The target is a CBS domain-containing protein from Myxococcota, and the sequence used here may be just one domain of it.

Target sequence: MLPRMSAKLPTLAGTMTPFPYSIPPGATLHEARKTMQEHGIHHLPVQRGDAILGMVATEDLLAAEARGDDFGSTSVAQVYVSDPYVVDLHAPLVGVVREIGRRRIDSAVVTREGKLAGIVTTTDICEAFADFLQEVAQPPPPGGSAA

The site consists mostly of loops: a long stretch near the N-terminus, a short segment further along and the C-terminal tail, with a few helix and strand residues beside them. The binder is a 69-residue minibinder with two helices.

Starting binder: GEEDEEEYYKEYLEDEREEIEFFDKITKEAEKSGGSIQAKRKEAYKKWMEFMKEMKKRNRRRRRRRRRR

Computed backbone of the complex, before any changes:
């Protein structure tokens, strides 16, 4: 049974990384790599205006490098994954976690009314799960004192 | 019991609604504000993180009050 009164079930909104950096399809791989490095991130949704076209991740850049692609002249449009897993902000987190596992992927794009809202990654899920486990395992304070 | 489970679920749904409503609010504020796309994103992210911190504090206080009853 779920933890009863001591821990809050995580939501998708509370687990995701909100307002993610994104990149246009015409940007170069150099720009994508620079953005990832500057912000310590490994996934960039690919957008043109409000349209979500796909996702580029560190893995895609590593594959492009291994192929010998010139990062200064190769565009993100040539390497991004065009069918990312996309979910609405109202989606139950449990379904998102199951689907990430089932598809053997490491992220989902989160939308609100069709517009980019966030990214949820396996790192985000692990952090939410660790926080949840810590709350479940924590005994109540003695005498009801606040911590 | 069954009442406790219903109350827990009600709180979960209310919190989710508040999260989404707050997301919509700060998104609209960012769209109206001046500045670069990067500055808008940074400000929205900061507001979201402050909101989530306050939600966590509120939920801990709410649960402590119920346990003392």
């Amino acid at each position: 049974m779920l933890p009863r009164m001591s821990a809050k079930l995580p939501t998708l909104a509370g687990t995701m990384t909100p307002f993610p950096y994104s990149i246009p399809p015409g940007a170069t791989l150099h720009e994508a790599r620079k953005t990832m490095q500057e912000h310590g991130i490994h996934h960039l949704p690919v957008q043109r205006g409000d349209a979500i076209l796909g996702m580029v991740a560190t893995e895609d850049l590593l594959a492009a490098e291994a192929r010998g692609d010139d990062f200064g002249s190769t565009s993100v449009a040539q390497v991004y994954v065009s069918d990312p897993y996309v979910v609405d902000l109202h989606a139950p987190l449990v379904g998102v976690v199951r689907e990430i596992g089932r598809r053997r992927i490491d992220s989902a794009v989160v939308t609100r009314e069709g517009k980019l809202a966030g990214i949820v990654t396996t790192t985000d899920i692990c952090e939410a799960f660790a926080d949840f486990l810590q709350e479940v395992a924590q005994p109540p304070p003695p005498g009801g004192s606040a911590a | 019991g069954e009442e406790d489970e219903e109350e827990y679920y009600k709180e979960y749904l209310e919190d989710e609604r508040e999260e989404i409503e707050f997301f919509d609010k700060i998104t609209k504020e960012a769209e109206k504000s001046g500045g670069s796309i990067q500055a808008k994103r940074k400000e929205a992210y900061k507001k979201w993180m402050e909101f989530m911190k306050e939600m966590k504090k509120r939920n801990r206080r709410r649960r402590r009050r119920r346990r003392r009853r």

All structures and outcomes here are computed by structure prediction, and none is measured.

## Positions 48 and 63

What happens when the starting binder takes two edits, tryptophan 48 to phenylalanine and arginine 63 to alanine?

Result: The mutant ranks better and becomes the current lead. On helix 2, Phe48 keeps tryptophan's contacts with target Ala13 and Pro18 and adds Phe19, while Ala63 retains target Ser6 but releases Ala7 and Lys8. A snugger ring or less positive charge near that lysine could help, but neither edit can be credited alone.

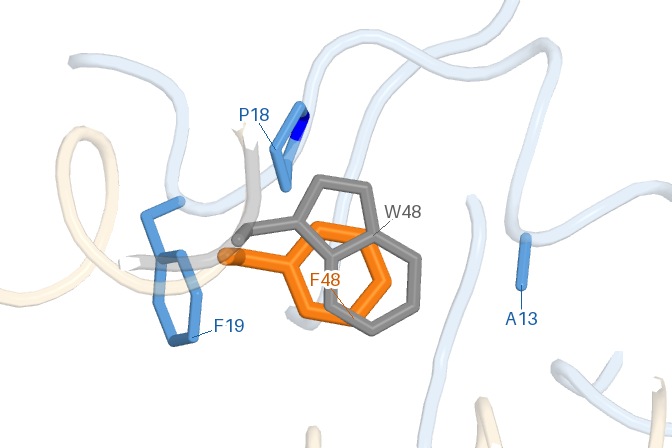
Tryptophan 48 to phenylalanine, with the old side chain gray, the new one orange and target Ala13, Pro18 and Phe19 blue. The close-ups each come from a single predicted structure, whose polar contacts are dashed; the discussion ignores those that don't recur across predictions.

## Position 69

How does the binder respond to changing its C-terminal arginine 69 to glycine?

Result: The ranking is about the same, so the current lead stays. Arg69 only grazes target Ala146, and glycine makes no lasting contact, suggesting that this side chain contributes little.

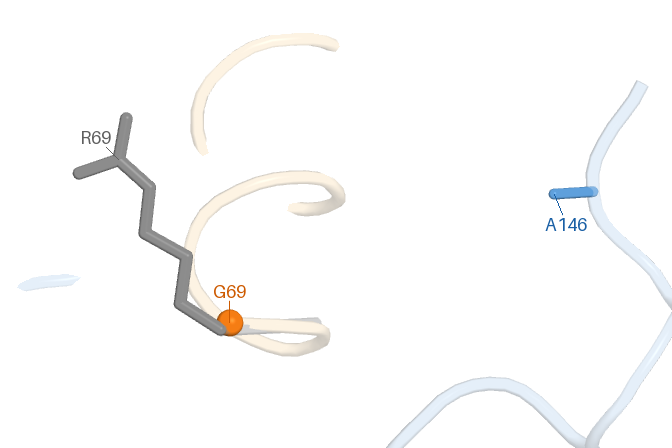
Arginine 69 to glycine, with target Ala146.

## Positions 23 and 27

On helix 1, what comes of phenylalanine 23 to histidine with threonine 27 to tyrosine?

Result: The pair ranks level with the current lead and is not kept. His23 gives up target Met16 and Arg112 but hydrogen-bonds to the backbone of Ala117. Tyr27 rests against target Phe19, which threonine only brushes, and Lys115. Gains and losses may cancel.

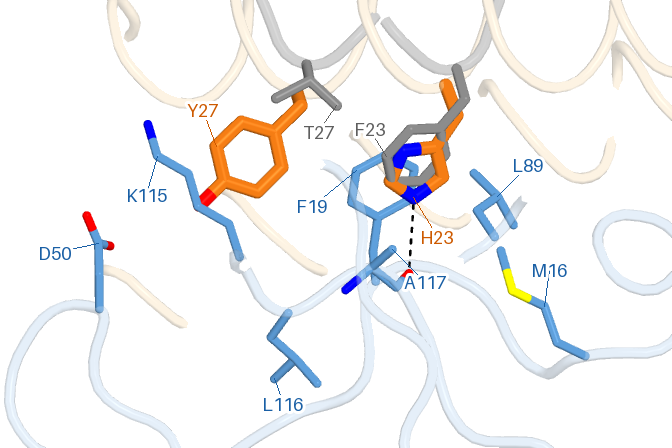
Phenylalanine 23 to histidine and threonine 27 to tyrosine, with target residues including Met16, Phe19, Lys115 and Ala117.

## Position 8

What if tyrosine 8, early in helix 1, is changed to threonine?

Result: This mutant ranks better and takes over as the current lead. Tyr8 lies against target Met5, Ala7, Lys8 and Leu9, with hydrogen bonds to the target backbone, whereas Thr8 touches only Lys8. Elsewhere, binder Asp4 gains a salt bridge to target Arg4, and binder Ala63 reaches target Glu135. The smaller side chain may let the target's loop settle more comfortably.

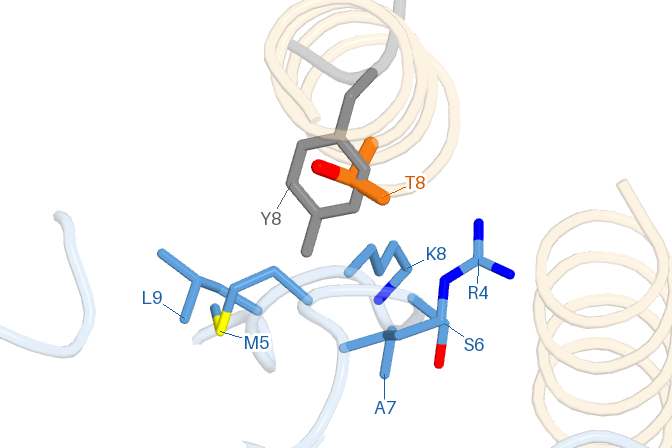
Tyrosine 8 to threonine, with target Arg4 through Leu9.

## Positions 19 and 67

Does it matter if glutamate 19 goes to aspartate and arginine 67 to lysine?

Result: Although both charges are preserved, the mutant ranks far worse and is dropped. Asp19 still hydrogen-bonds to target Thr11 but no longer packs against it. Arg67 ties together target Ser6, Glu135, Gln138 and Pro140 through hydrogen bonds, a salt bridge and packing, while lysine merely skims target Arg4. Losing arginine's branched tip is a plausible cause, though Asp19 may share responsibility.

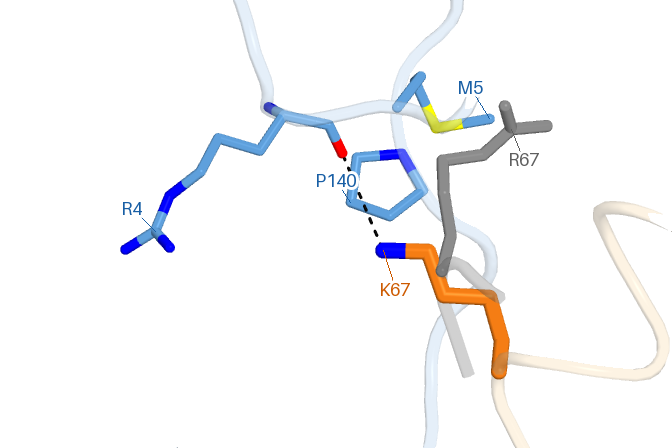
Arginine 67 to lysine, with the old binder laid onto the new pose, near target Arg4, Met5 and Pro140.

## Positions 16 and 48

Where do glutamate 16 to valine and phenylalanine 48 to tryptophan leave the design?

Result: Its ranking hardly moves, and the current lead stands. Val16 settles against target Thr11 and His90, which glutamate scarcely reaches, while Trp48 loses target Phe19. The edits may offset each other, or both may matter little.

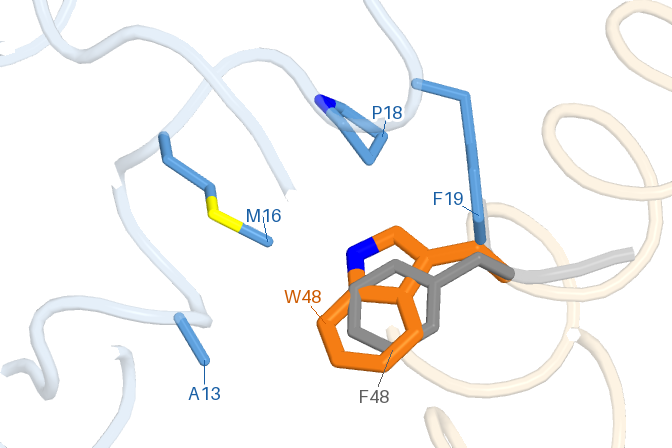
Phenylalanine 48 to tryptophan, with target Ala13, Met16, Pro18 and Phe19.

## Position 66

Near the end of helix 2, what is the effect of arginine 66 to methionine?

Result: The design ranks far worse, and arginine stays. Arg66 hydrogen-bonds to the backbone of target Ser6 and, through its own backbone, to target Arg4. Methionine still lies against Ser6 but makes neither bond. Its side chain has no hydrogen-bond donor, which probably leaves the target's loop less well anchored.

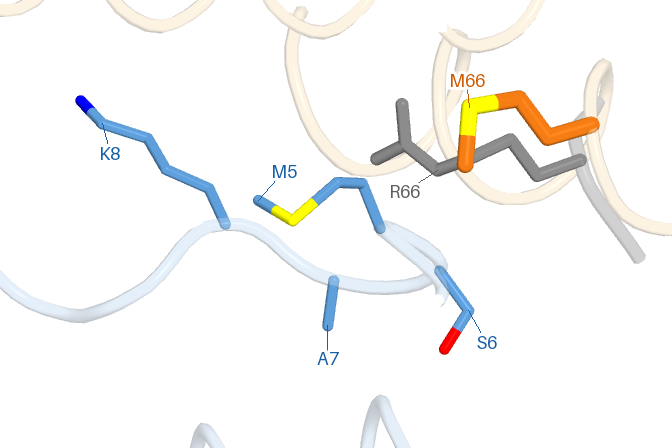
Arginine 66 to methionine, with target Met5 through Lys8.

## Position 11

How does helix 1 take glutamate 11 to proline?

Result: This mutant ranks far worse and is discarded. Glu11 has only a glancing contact with target Lys8, and proline has no stable one. Proline lacks the backbone NH that a helix needs, so distortion is the likely cause. Consistent with that, binder Asp4, Thr8 and Tyr12 each lose a contact.

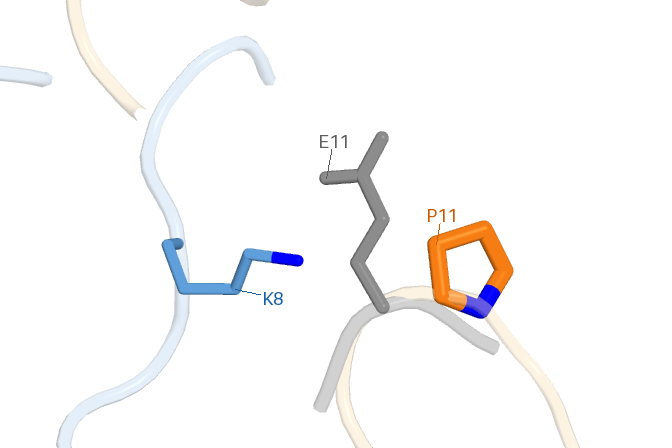
Glutamate 11 to proline, with target Lys8.

## Positions 16 and 41

What follows from glutamate 16 to lysine together with arginine 41 to tyrosine?

Result: The pair ranks far worse, leaving the current lead in place. Lys16 gains a hydrogen bond to the backbone of target His90, while Tyr41, on helix 2, keeps target Phe19 but loses Tyr21. Binder Phe48 also parts from target Phe19. Either reversed charge or lost packing could be responsible.

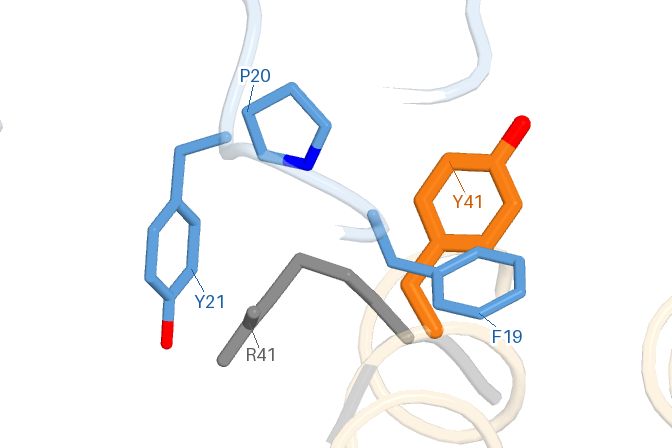
Arginine 41 to tyrosine, with target Phe19, Pro20 and Tyr21.

## Positions 4 and 31

What do aspartate 4 to asparagine and glutamate 31 to alanine do to helix 1's binder?

Result: There is no real change in rank, and neither edit is adopted. Neutral Asn4 gives up the salt bridge to target Arg4, and position 31 has no regular partner in either form. That bridge therefore seems dispensable.

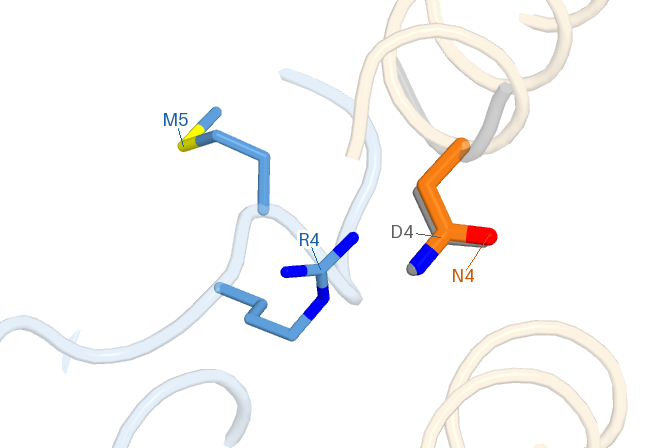
Aspartate 4 to asparagine, with target Arg4 and Met5.

## Position 12

What about tyrosine 12 to leucine, also on helix 1?

Result: Leucine ranks far worse, so tyrosine remains. Tyr12 spans target Lys8, Leu9, Pro10 and Thr11, but leucine reaches only Leu9. Binder Asp15 also loses its salt bridge to target Lys8. A broad, flat ring appears to support this extended loop better than a branched aliphatic group.

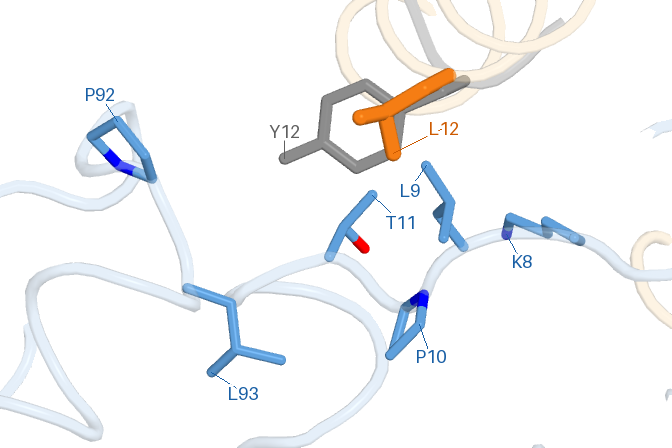
Tyrosine 12 to leucine, with target Lys8 through Thr11, Pro92 and Leu93.

## Positions 42 and 52

How does helix 2 fare with lysine 42 to glutamate and methionine 52 to threonine?

Result: The mutant ranks much like the current lead and is passed over. Position 42 loses a faint contact with target Tyr21, and Thr52 only brushes target Gly14, where methionine sits closely. Both contacts look peripheral.

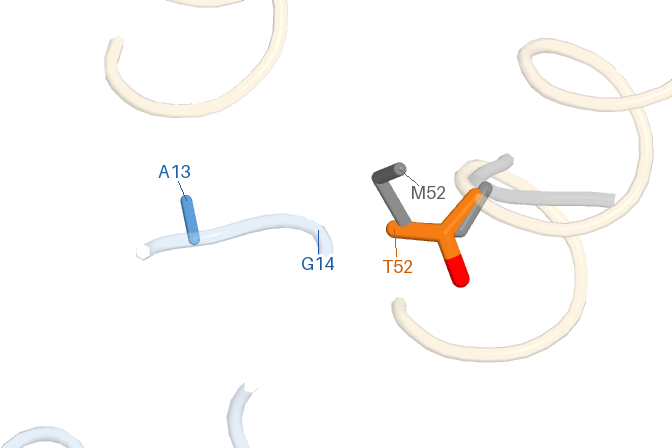
Methionine 52 to threonine, with target Ala13 and Gly14.

## Positions 10 and 23

What happens with lysine 10 to arginine and phenylalanine 23 to tyrosine?

Result: The ranking holds about steady, so nothing is carried forward. Neither residue at position 10 engages the target. Tyr23 loses target Met16 but keeps Phe19, Leu89, Arg112 and Ala117. As with histidine, this patch seems to accept a more polar ring.

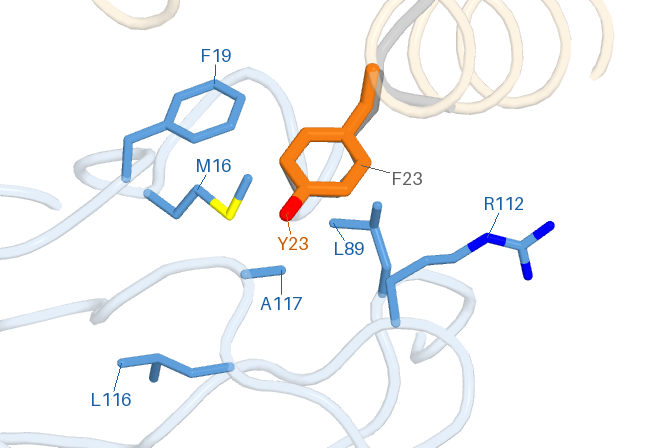
Phenylalanine 23 to tyrosine, with target residues including Met16, Phe19, Leu89 and Arg112.

## Positions 16 and 19

What if glutamate 16 to lysine is combined with glutamate 19 to aspartate?

Result: Together they rank far worse and are set aside. Lys16 again bonds to the backbone of target His90, and the shorter Asp19 again loses packing against target Thr11. Binder Asp4, Thr8 and Tyr12 also shed contacts. Both edits have now appeared in two poorly ranked mutants, but never alone, so their shares are uncertain.

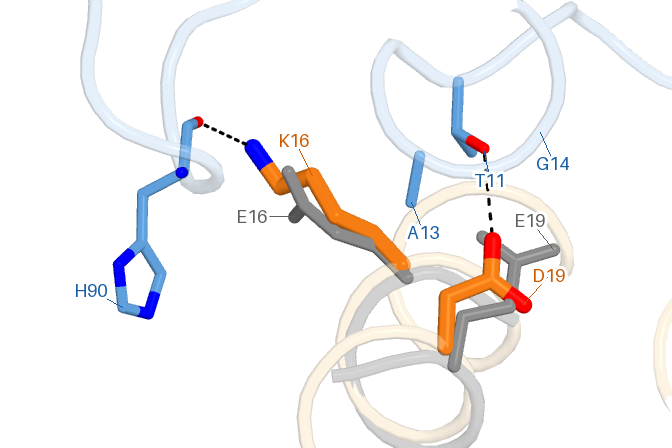
Glutamate 16 to lysine and glutamate 19 to aspartate, with target Thr11, Ala13, Gly14 and His90.

## Positions 48 and 52

How do phenylalanine 48 to tyrosine and methionine 52 to phenylalanine work together?

Result: They rank worse, and the current lead is retained. Tyr48 trades packing against target Ala13 for a hydrogen bond to its backbone, and Phe52 covers target Ala13 and Gly14. Further along, binder Arg66 loses its bond to target Arg4, and binder Arg67 leaves target Pro140. The added bulk may shift helix 2.

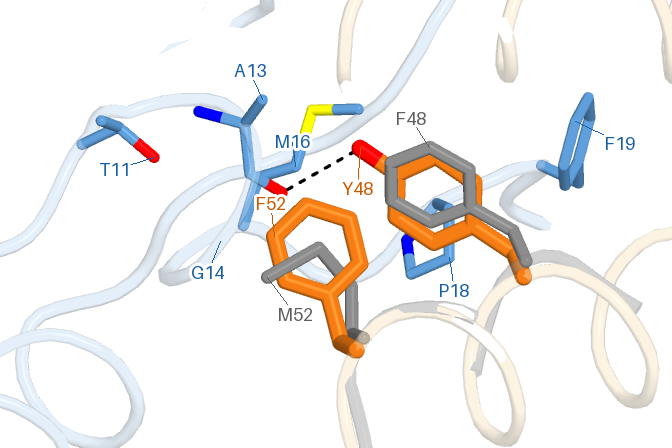
Phenylalanine 48 to tyrosine and methionine 52 to phenylalanine, with target residues including Ala13, Gly14 and Pro18.

## Position 8 again

What is the outcome of threonine 8 to glutamate?

Result: Glutamate ranks worse, so threonine is kept. Thr8 rests against target Lys8, but Glu8 finds no stable partner despite the complementary charge. Since tyrosine also trails threonine, a compact, uncharged side chain seems to fit best.

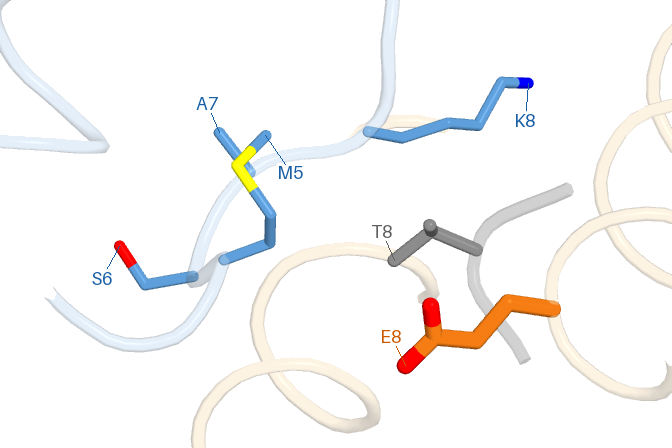
Threonine 8 to glutamate, with target Met5 through Lys8.

## Position 15

What changes when aspartate 15, on helix 1, goes to glutamate?

Result: The mutant ranks worse and is not kept. Glu15 still touches target Lys8 but loses aspartate's salt bridge to it, and binder Thr8 loses that lysine too. The extra methylene probably puts the carboxylate out of position.

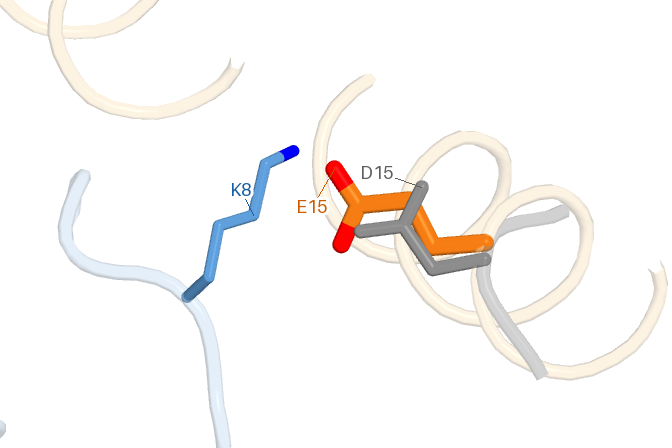
Aspartate 15 to glutamate, with target Lys8.

## The resulting design

The best design overall carries tyrosine 8 to threonine, tryptophan 48 to phenylalanine and arginine 63 to alanine. It ranks far better than the start, and its interface is predicted with confidence.

Final binder: GEEDEEETYKEYLEDEREEIEFFDKITKEAEKSGGSIQAKRKEAYKKFMEFMKEMKKRNRRRARRRRRR

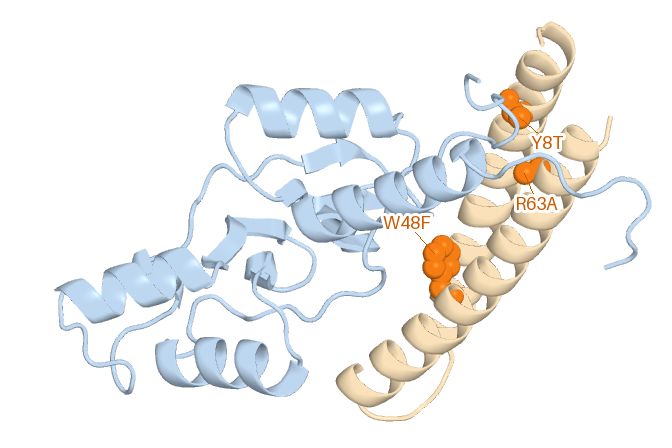
The whole final complex, with the target pale blue, the binder pale orange and side chains that differ from the start as orange spheres.

## What the target wants

Along the target's Lys8 to Thr11 stretch, the predictions favor a small, neutral residue at binder position 8, tyrosine's broad ring at 12 and a short acid at 15. Near target Phe19, they accept several rings at binder position 23, and phenylalanine or tryptophan at 48. They favor binder Arg66 for hydrogen bonding to the target's N-terminal loop. Less certainly, because the evidence comes from paired edits, they favor binder Glu19, Arg41, Ala63 and Arg67.

Binder Ile20 and Asp24 also meet the target, around Leu89 and Arg112, but are untested. Binder positions 4, 10, 31, 42 and 69 look tolerant.

The predictions argue against proline at binder position 11 and, tentatively, against lysine at 16 or added bulk at both 48 and 52. Above all, they favor side chains of the right length and shape, since neither preserving a charge nor adding contacts ensures a better rank.